User: The target is a FimD/PapC C-terminal domain-containing protein from Morganellaceae.

Target sequence: MLKGEKAFAIIRLADNSYPPFGSIISNAKGRELGIISDDGFAWLTGINPNEEIRVSWGAEQQCVAKLPNKIEPSNKILLLCEK

Starting nanobody, numbered sequentially: QVQLQESGGGLVQAGGSLRLSCAASGSTSSIIFTGWYRQAPGKEREFVAGIYVSGKIYYADSVKGRFTISRDNAKNTVYLQMNSLKPEDTAVYYCAVFAPIDDDDDDDDDGFTIYWGQGTQVTVSS

Predicted starting complex, target first:
């Protein structure tokens, strides 16, 4: 059972690019919480404040981001995803 | 719950074609994304092609122009037409859908997750 908040996120890499479409987003427990869509957008569910998420599109092609200490569903969350 | 059944894999010579099918059953009306991923031996799974409920379609660069994804809503089935196949396309191909979790707890907000098929082997020989 997946508990937590829901939010739209915009995921960016350090060079201001974004993960490829179809990249899979998971939490530290390995639950798959979303998929990267256009321009780094993702609908995330089951997320919690301060939680680490991982975005992956291959073995050496992944990054991690940390969710903010407050998740407000009405706002898009900008996440810096670091390799 | 959503259950997925892939079919259409097999052995084919380079330059040949295969058509993969992903038939979905169960709570299929809430699927927002269906995609194909592949995993070659010793490598991690990679995205191949996907289609959103809106009809918007995406392809990995490595398959653009050779693969076509399509959807038949009446059959709850998504297809991957694979043309001009190369040995590097050899992999197990997995269908995936992003859809709501079927939750026995009737008092909380339901999340979404990715449901995976069992995979179908595609082998391209030279």
């Amino acid at each position: 059972m997946l508990k937590g908040e829901k939010a739209f996120a915009i995921i960016r890499l350090a060079d201001n690019s974004y993960p490829p479409f179809g990249s899979i987003i998971s939490n530290a427990k390995g639950r798959e919480l979303g998929i990267i869509s256009d321009d780094g957008f993702a609908w995330l569910t089951g997320i919690n404040p301060n939680e680490e998420i991982r975005v992956s599109w291959g073995a050496e092609q992944q990054c991690v981001a940390k969710l903010p200490n407050k998740i407000e569903p009405s706002n898009k969350i900008l996440l810096l995803c670091e390799k | 719950q959503v259950q997925l059944q892939e079919s259409g894999g097999g052995l084919v010579q380079a330059g040949g074609s295969l058509r993969l099918s992903c038939a979905a059953s169960g709570s299929t009306s809430s699927i927002i994304f269906t995609g194909w991923y592949r995993q070659a031996p010793g490598k991690e799974r990679e995205f191949v092609a996907g289609i959103y409920v809106s009809g918007k379609i995406y392809y990995a660069d490595s398959v653009k122009g050779r693969f076509t994804i399509s959807r038949d809503n009446a059959k709850n089935t998504v297809y991957l037409q694979m043309n001009s196949l190369k040995p590097e396309d050899t992999a197990v191909y997995y269908c995936a859908v992003f859809a709501p979790i079927d939750d026995d707890d009737d008092d909380d907000d339901d999340g979404f997750t990715i449901y995976w098929g069992q995979g179908t082997q595609v082998t391209v020989s030279s």

Reply: All structures and effects here are predictions, with no binding measurements behind them.

User: The binder's Y52, in CDR2, touches target F21 and hydrogen-bonds to S37. What does Y52D do?

Reply: It is predicted to be harmless, and the starting design remains the reference. D52 makes no lasting target contact, though binder E44 gains a hydrogen bond to target S56 and binder W116 rests against target E32. These gains may offset the loss.

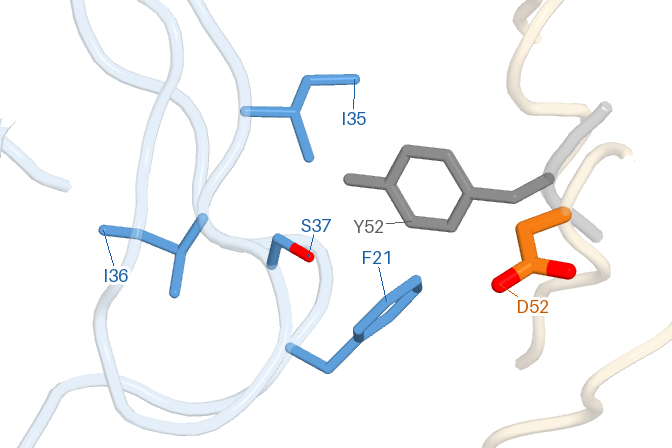
Y52D, with the old side chain gray, the new one orange, and target F21, I35, I36 and S37 blue. In every panel, a dashed line is a polar contact in that particular model; some don't hold up in repeat predictions, and the text doesn't count them.

User: Binder Y58, also in CDR2, lies against target F21 and hydrogen-bonds to D38. What about Y58D?

Reply: This mutation is expected to enhance affinity, and the design becomes the reference. D58 still touches target F21 but loses the bond to D38, while binder Y52 gains a hydrogen bond to the target's I35 backbone. The contacts do not readily explain why an acid suits a spot near another acid.

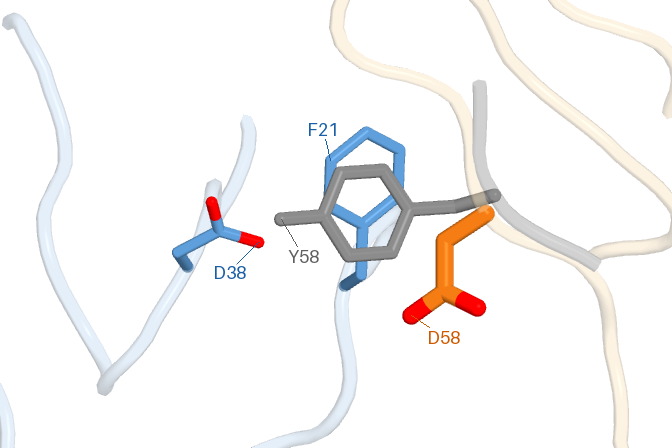
Y58D beside target F21 and D38.

User: In the binder's CDR3, F98 covers target L33, G34 and I35. How does F98M fare?

Reply: The design is predicted to bind more weakly and is set aside. M98 reaches only I35 on that strand, and binder D110 loses its salt bridge to target K6. Reduced coverage of the strand may be the cost in this setting.

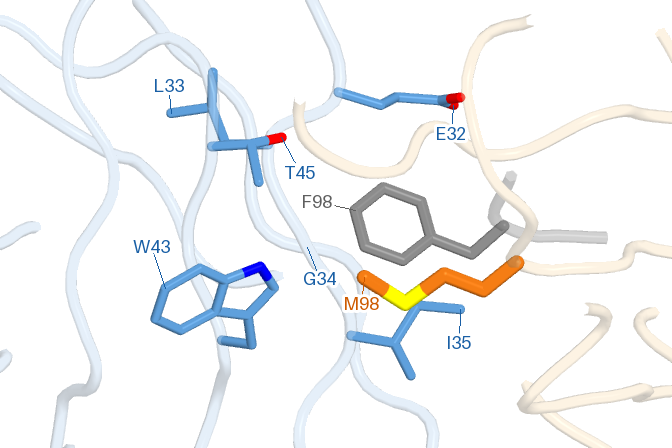
F98M with target L33, G34, I35 and their neighbors.

User: Binder D107, in CDR3, only grazes target K3. What happens with D107R?

Reply: Predicted affinity is about the same, so the reference stands. R107 just brushes target M1, probably too little contact for the charge reversal to matter.

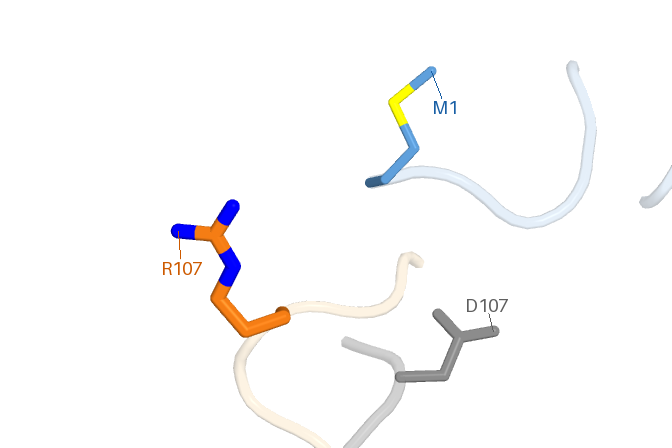
D107R near target M1, with the old binder superimposed on the new pose.

User: And I101N? This binder isoleucine, in CDR3, has only glancing contact with target R31.

Reply: It is predicted to be very harmful, so I101 stays. The nanobody can no longer be placed reliably on the target. So faint a contact does not explain this, though isoleucine might help shape the loop.

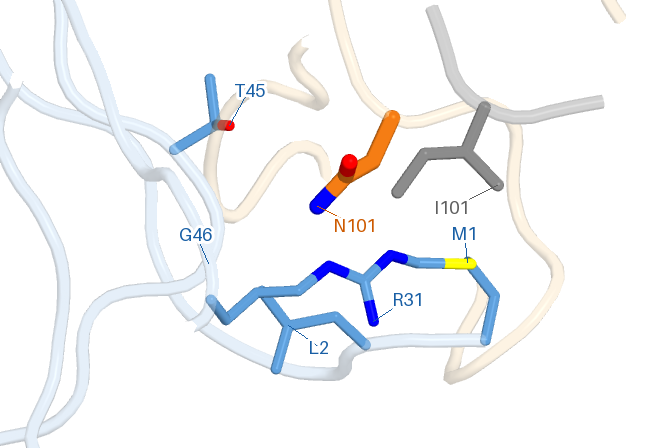
I101N overlaid on the earlier pose, near target M1, L2, R31, T45 and G46.

User: Binder F33, in CDR1, sits against target F21 and I35. What does F33H do?

Reply: It is expected to reduce affinity sharply and is dropped. No dependable binding arrangement emerges. Histidine is smaller and more polar, likely a poor match for these hydrophobic neighbors.

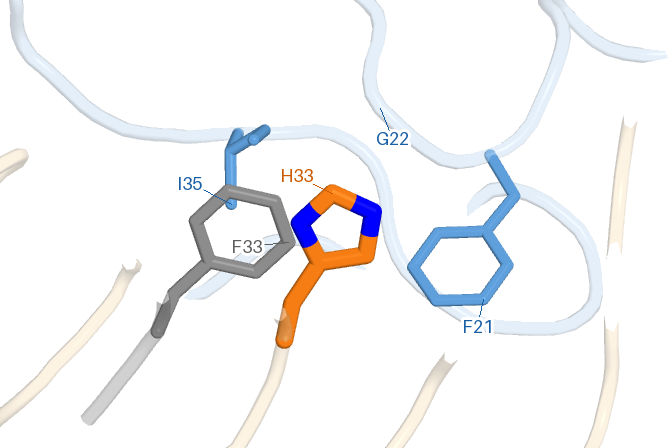
F33H with target F21, G22 and I35.

User: Binder D103, in CDR3, has no consistent partner on the target. What about D103E?

Reply: The design comes out level with the reference in the prediction and is not adopted. E103 finds no partner either, so a longer acid presumably changes little.

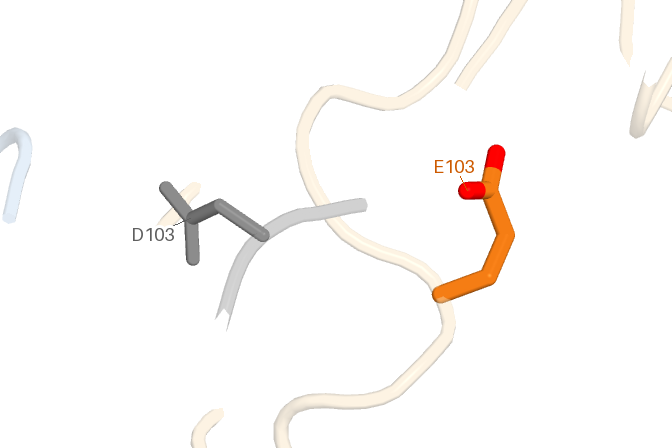
D103E, with the old binder superimposed on the new pose and no target residue near enough to draw.

User: Binder D110, in CDR3, forms a salt bridge and a backbone hydrogen bond with target K6. How does D110Q compare?

Reply: It is predicted to be harmless, leaving the reference as it is. Q110 has no persistent target contact, which suggests that the links to K6 add little, as is common for interactions exposed to water.

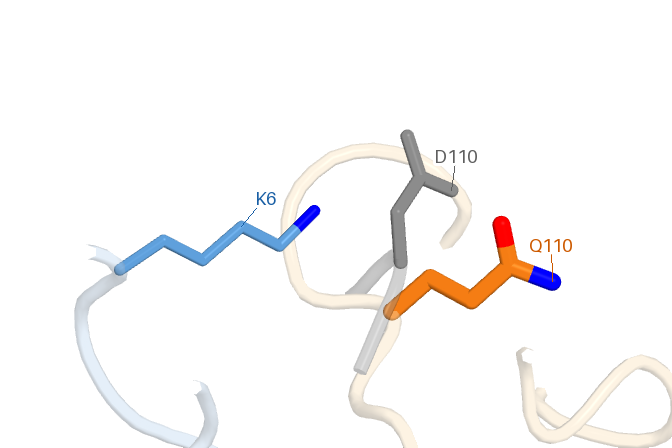
D110Q beside target K6.

User: Back in CDR2, binder D58 touches target F21. What happens with D58M?

Reply: The design comes out far behind in the prediction, so D58 stays. Its placement on the target is uncertain, leaving no contacts to explain the loss. With aspartate favored over both tyrosine and methionine, this position may prefer something short and polar.

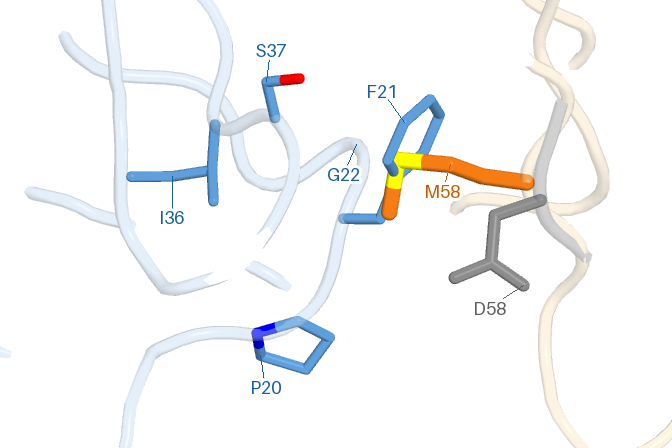
D58M overlaid on the earlier pose, with target P20, F21, G22, I36 and S37.

User: Binder F112, in CDR3, leans on target T45 and hydrogen-bonds to it through the backbone. What about F112W?

Reply: It is expected to reduce affinity and is not kept. W112 retains those interactions, and binder R45 even gains a salt bridge to target E32. The contacts do not account for the decline, although the larger ring may fit less comfortably.

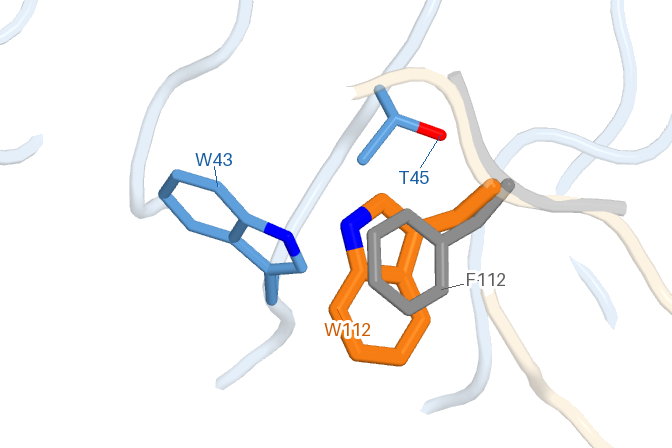
F112W with target W43 and T45.

User: Binder K56, in CDR2, makes a salt bridge with target D38. What does K56H do?

Reply: Predicted binding hardly changes, and the reference keeps K56. H56 hydrogen-bonds to target D38 and touches F21, which plausibly makes up for the lost charge pairing.

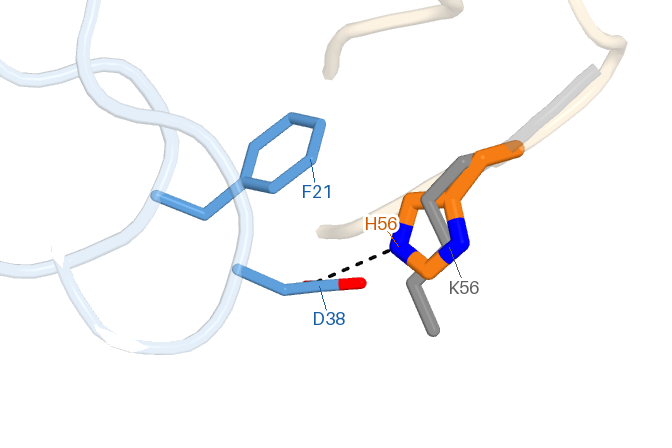
K56H beside target F21 and D38.

User: Binder I114, in CDR3, nestles among target I24, E32 and I35. How does I114S fare?

Reply: The design is predicted to bind far more weakly and is discarded. No trustworthy model of the complex results. Small, polar serine probably cannot fill the hydrophobic space between the target's isoleucines.

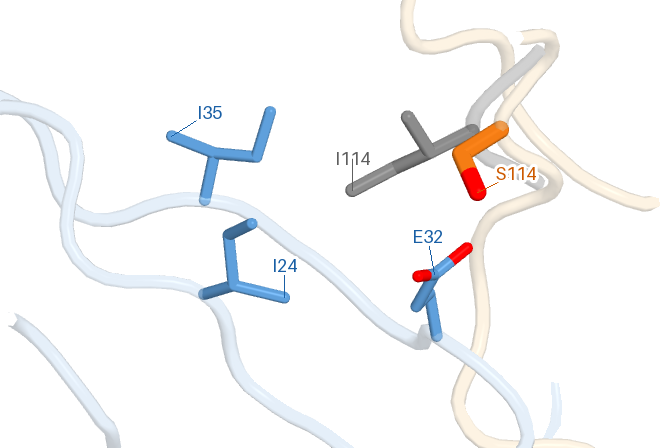
I114S overlaid on the earlier pose, with target I24, E32 and I35.

User: Returning to binder D110 and its links to target K6, what about D110W?

Reply: It is predicted to be harmless but offers no gain, so the reference holds. W110 only skims target K6. As with glutamine, the salt bridge appears dispensable.

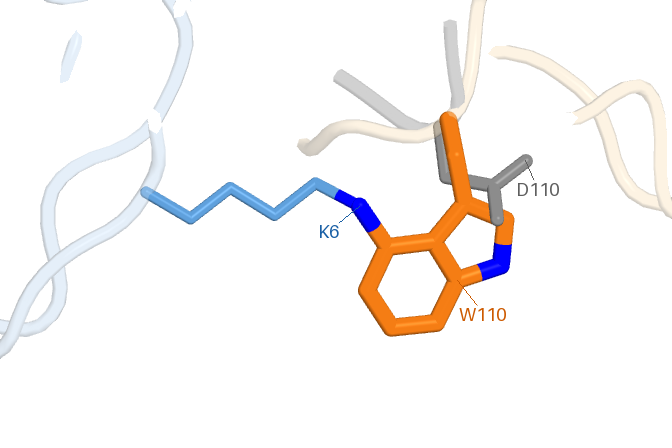
D110W next to target K6.

User: Binder D105, in CDR3, lacks a stable target contact in the reference. What happens with D105W?

Reply: Affinity is expected to stay about the same, and D105 is retained. W105 does not settle against the target either, so its large ring apparently has nothing to grip.

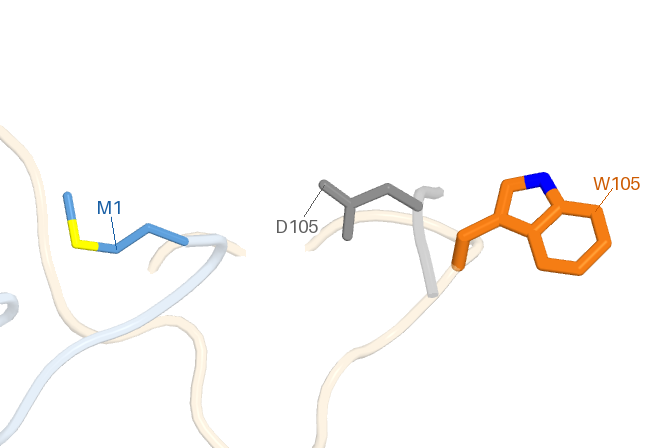
D105W with target M1.

User: Binder Y52 now touches target F21 and S37 and hydrogen-bonds to the I35 backbone. What does Y52F do?

Reply: The design is predicted to bind more tightly and becomes the reference. F52 gives up the hydrogen bond but lies against target I35 as well as F21 and S37, and binder F112 gains contact with target W43. Removing the hydroxyl may let the ring seat better. An imperfect tyrosine fit could also be why aspartate costs nothing in the earlier prediction.

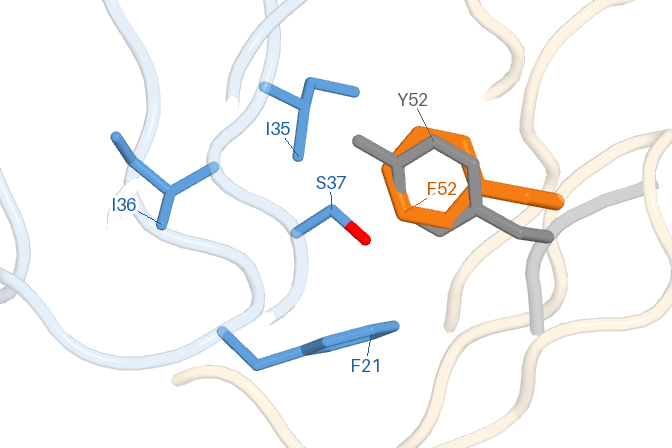
Y52F among target F21, I35, I36 and S37.

User: In this reference, binder F33 contacts target I35. How does F33L compare?

Reply: It comes out far behind in the prediction, so F33 stays. The binder has no well-defined position on the target. Since leucine and histidine both fare badly, the site seems to need a ring that is also hydrophobic.

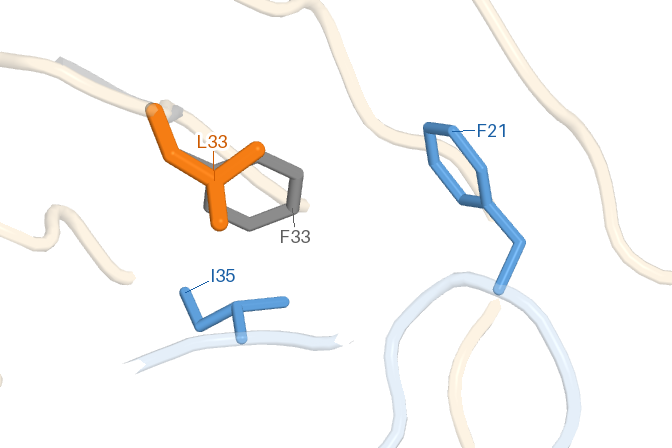
F33L overlaid on the earlier pose, near target F21 and I35.

User: What about I114F, where the binder's isoleucine meets target I24, E32 and I35?

Reply: It is predicted to be harmful and is not carried forward. F114 touches the same residues, and binder R45 gains a salt bridge to target E32, so the contacts alone give no explanation. The loss is milder than with serine, suggesting that hydrophobicity helps but isoleucine's shape fits better.

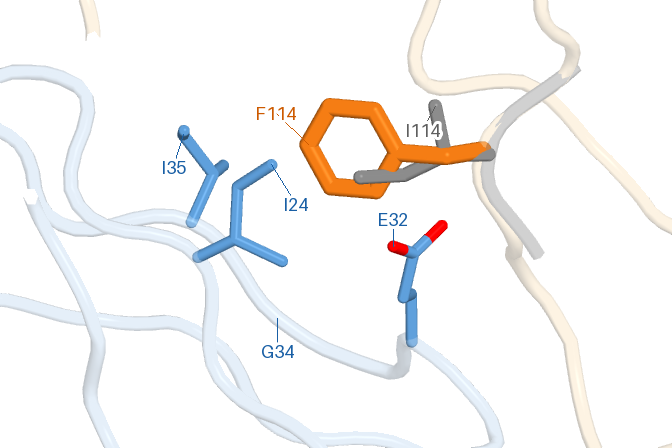
I114F with target I24, E32, G34 and I35.

User: Binder F98 still spans target L33, G34 and I35. What does F98M do in the current reference?

Reply: Here it is predicted to be helpful, and the design becomes the reference. M98 touches target G34 and I35. Binder D110 and F112 gain backbone hydrogen bonds to target R31, and binder Y37 settles against target G22, while binder I32 and F112 lose contact with target W43.

This design differs from the earlier F98M design only by Y52F. Both positions touch target I35, so F52 may allow flexible methionine and the rest of CDR3 to settle differently.

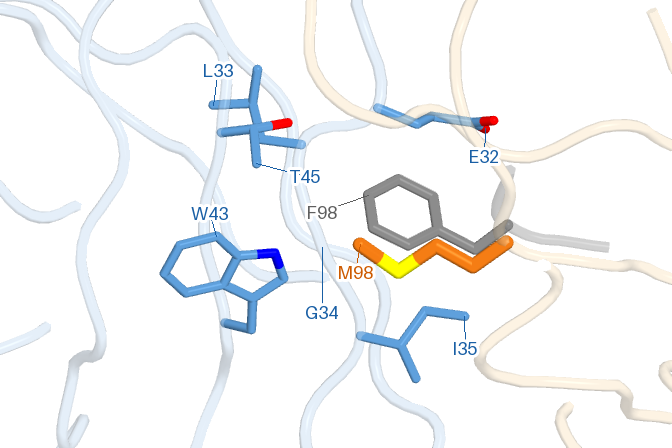
F98M beside the target's E32 to I35 stretch, W43 and T45.

User: Which design is best overall?

Reply: The one combining Y52F, Y58D and F98M. It comes out far ahead of the start in the prediction, with a confidently modelled interface.

Final sequence: QVQLQESGGGLVQAGGSLRLSCAASGSTSSIIFTGWYRQAPGKEREFVAGIFVSGKIDYADSVKGRFTISRDNAKNTVYLQMNSLKPEDTAVYYCAVMAPIDDDDDDDDDGFTIYWGQGTQVTVSS

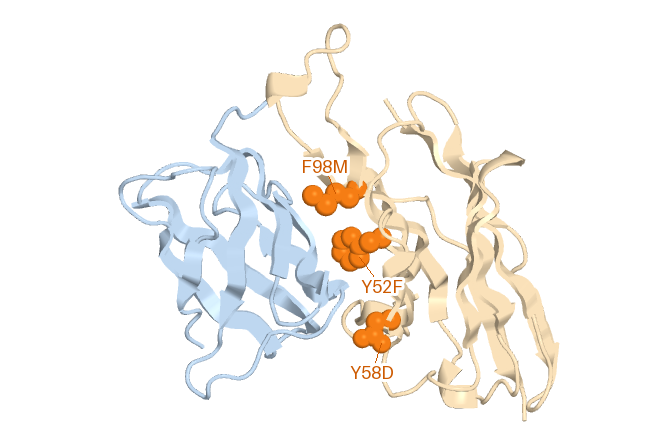
The final complex, with the target pale blue, the binder pale orange, and the Y52F, Y58D and F98M side chains as orange spheres.

User: What does this target want from a binder?

Reply: The predictions favor well-fitted hydrophobic side chains over target F21, I24 and I35: phenylalanine at binder positions 33 and 52, isoleucine at 114, and methionine at 98 once F52 is present. They also favor phenylalanine over tryptophan at 112, against target T45, and binder D58 and I101 for less evident reasons. The binder's framework residues Y37, F47 and W116 contact the same face but are untested.

The predictions argue against histidine or leucine at binder position 33, serine or phenylalanine at 114, asparagine at 101 and methionine at 58. The mutations tried at binder K56, D103, D105, D107 and D110 make little difference, so fit on the hydrophobic patch appears to matter more than individual salt bridges.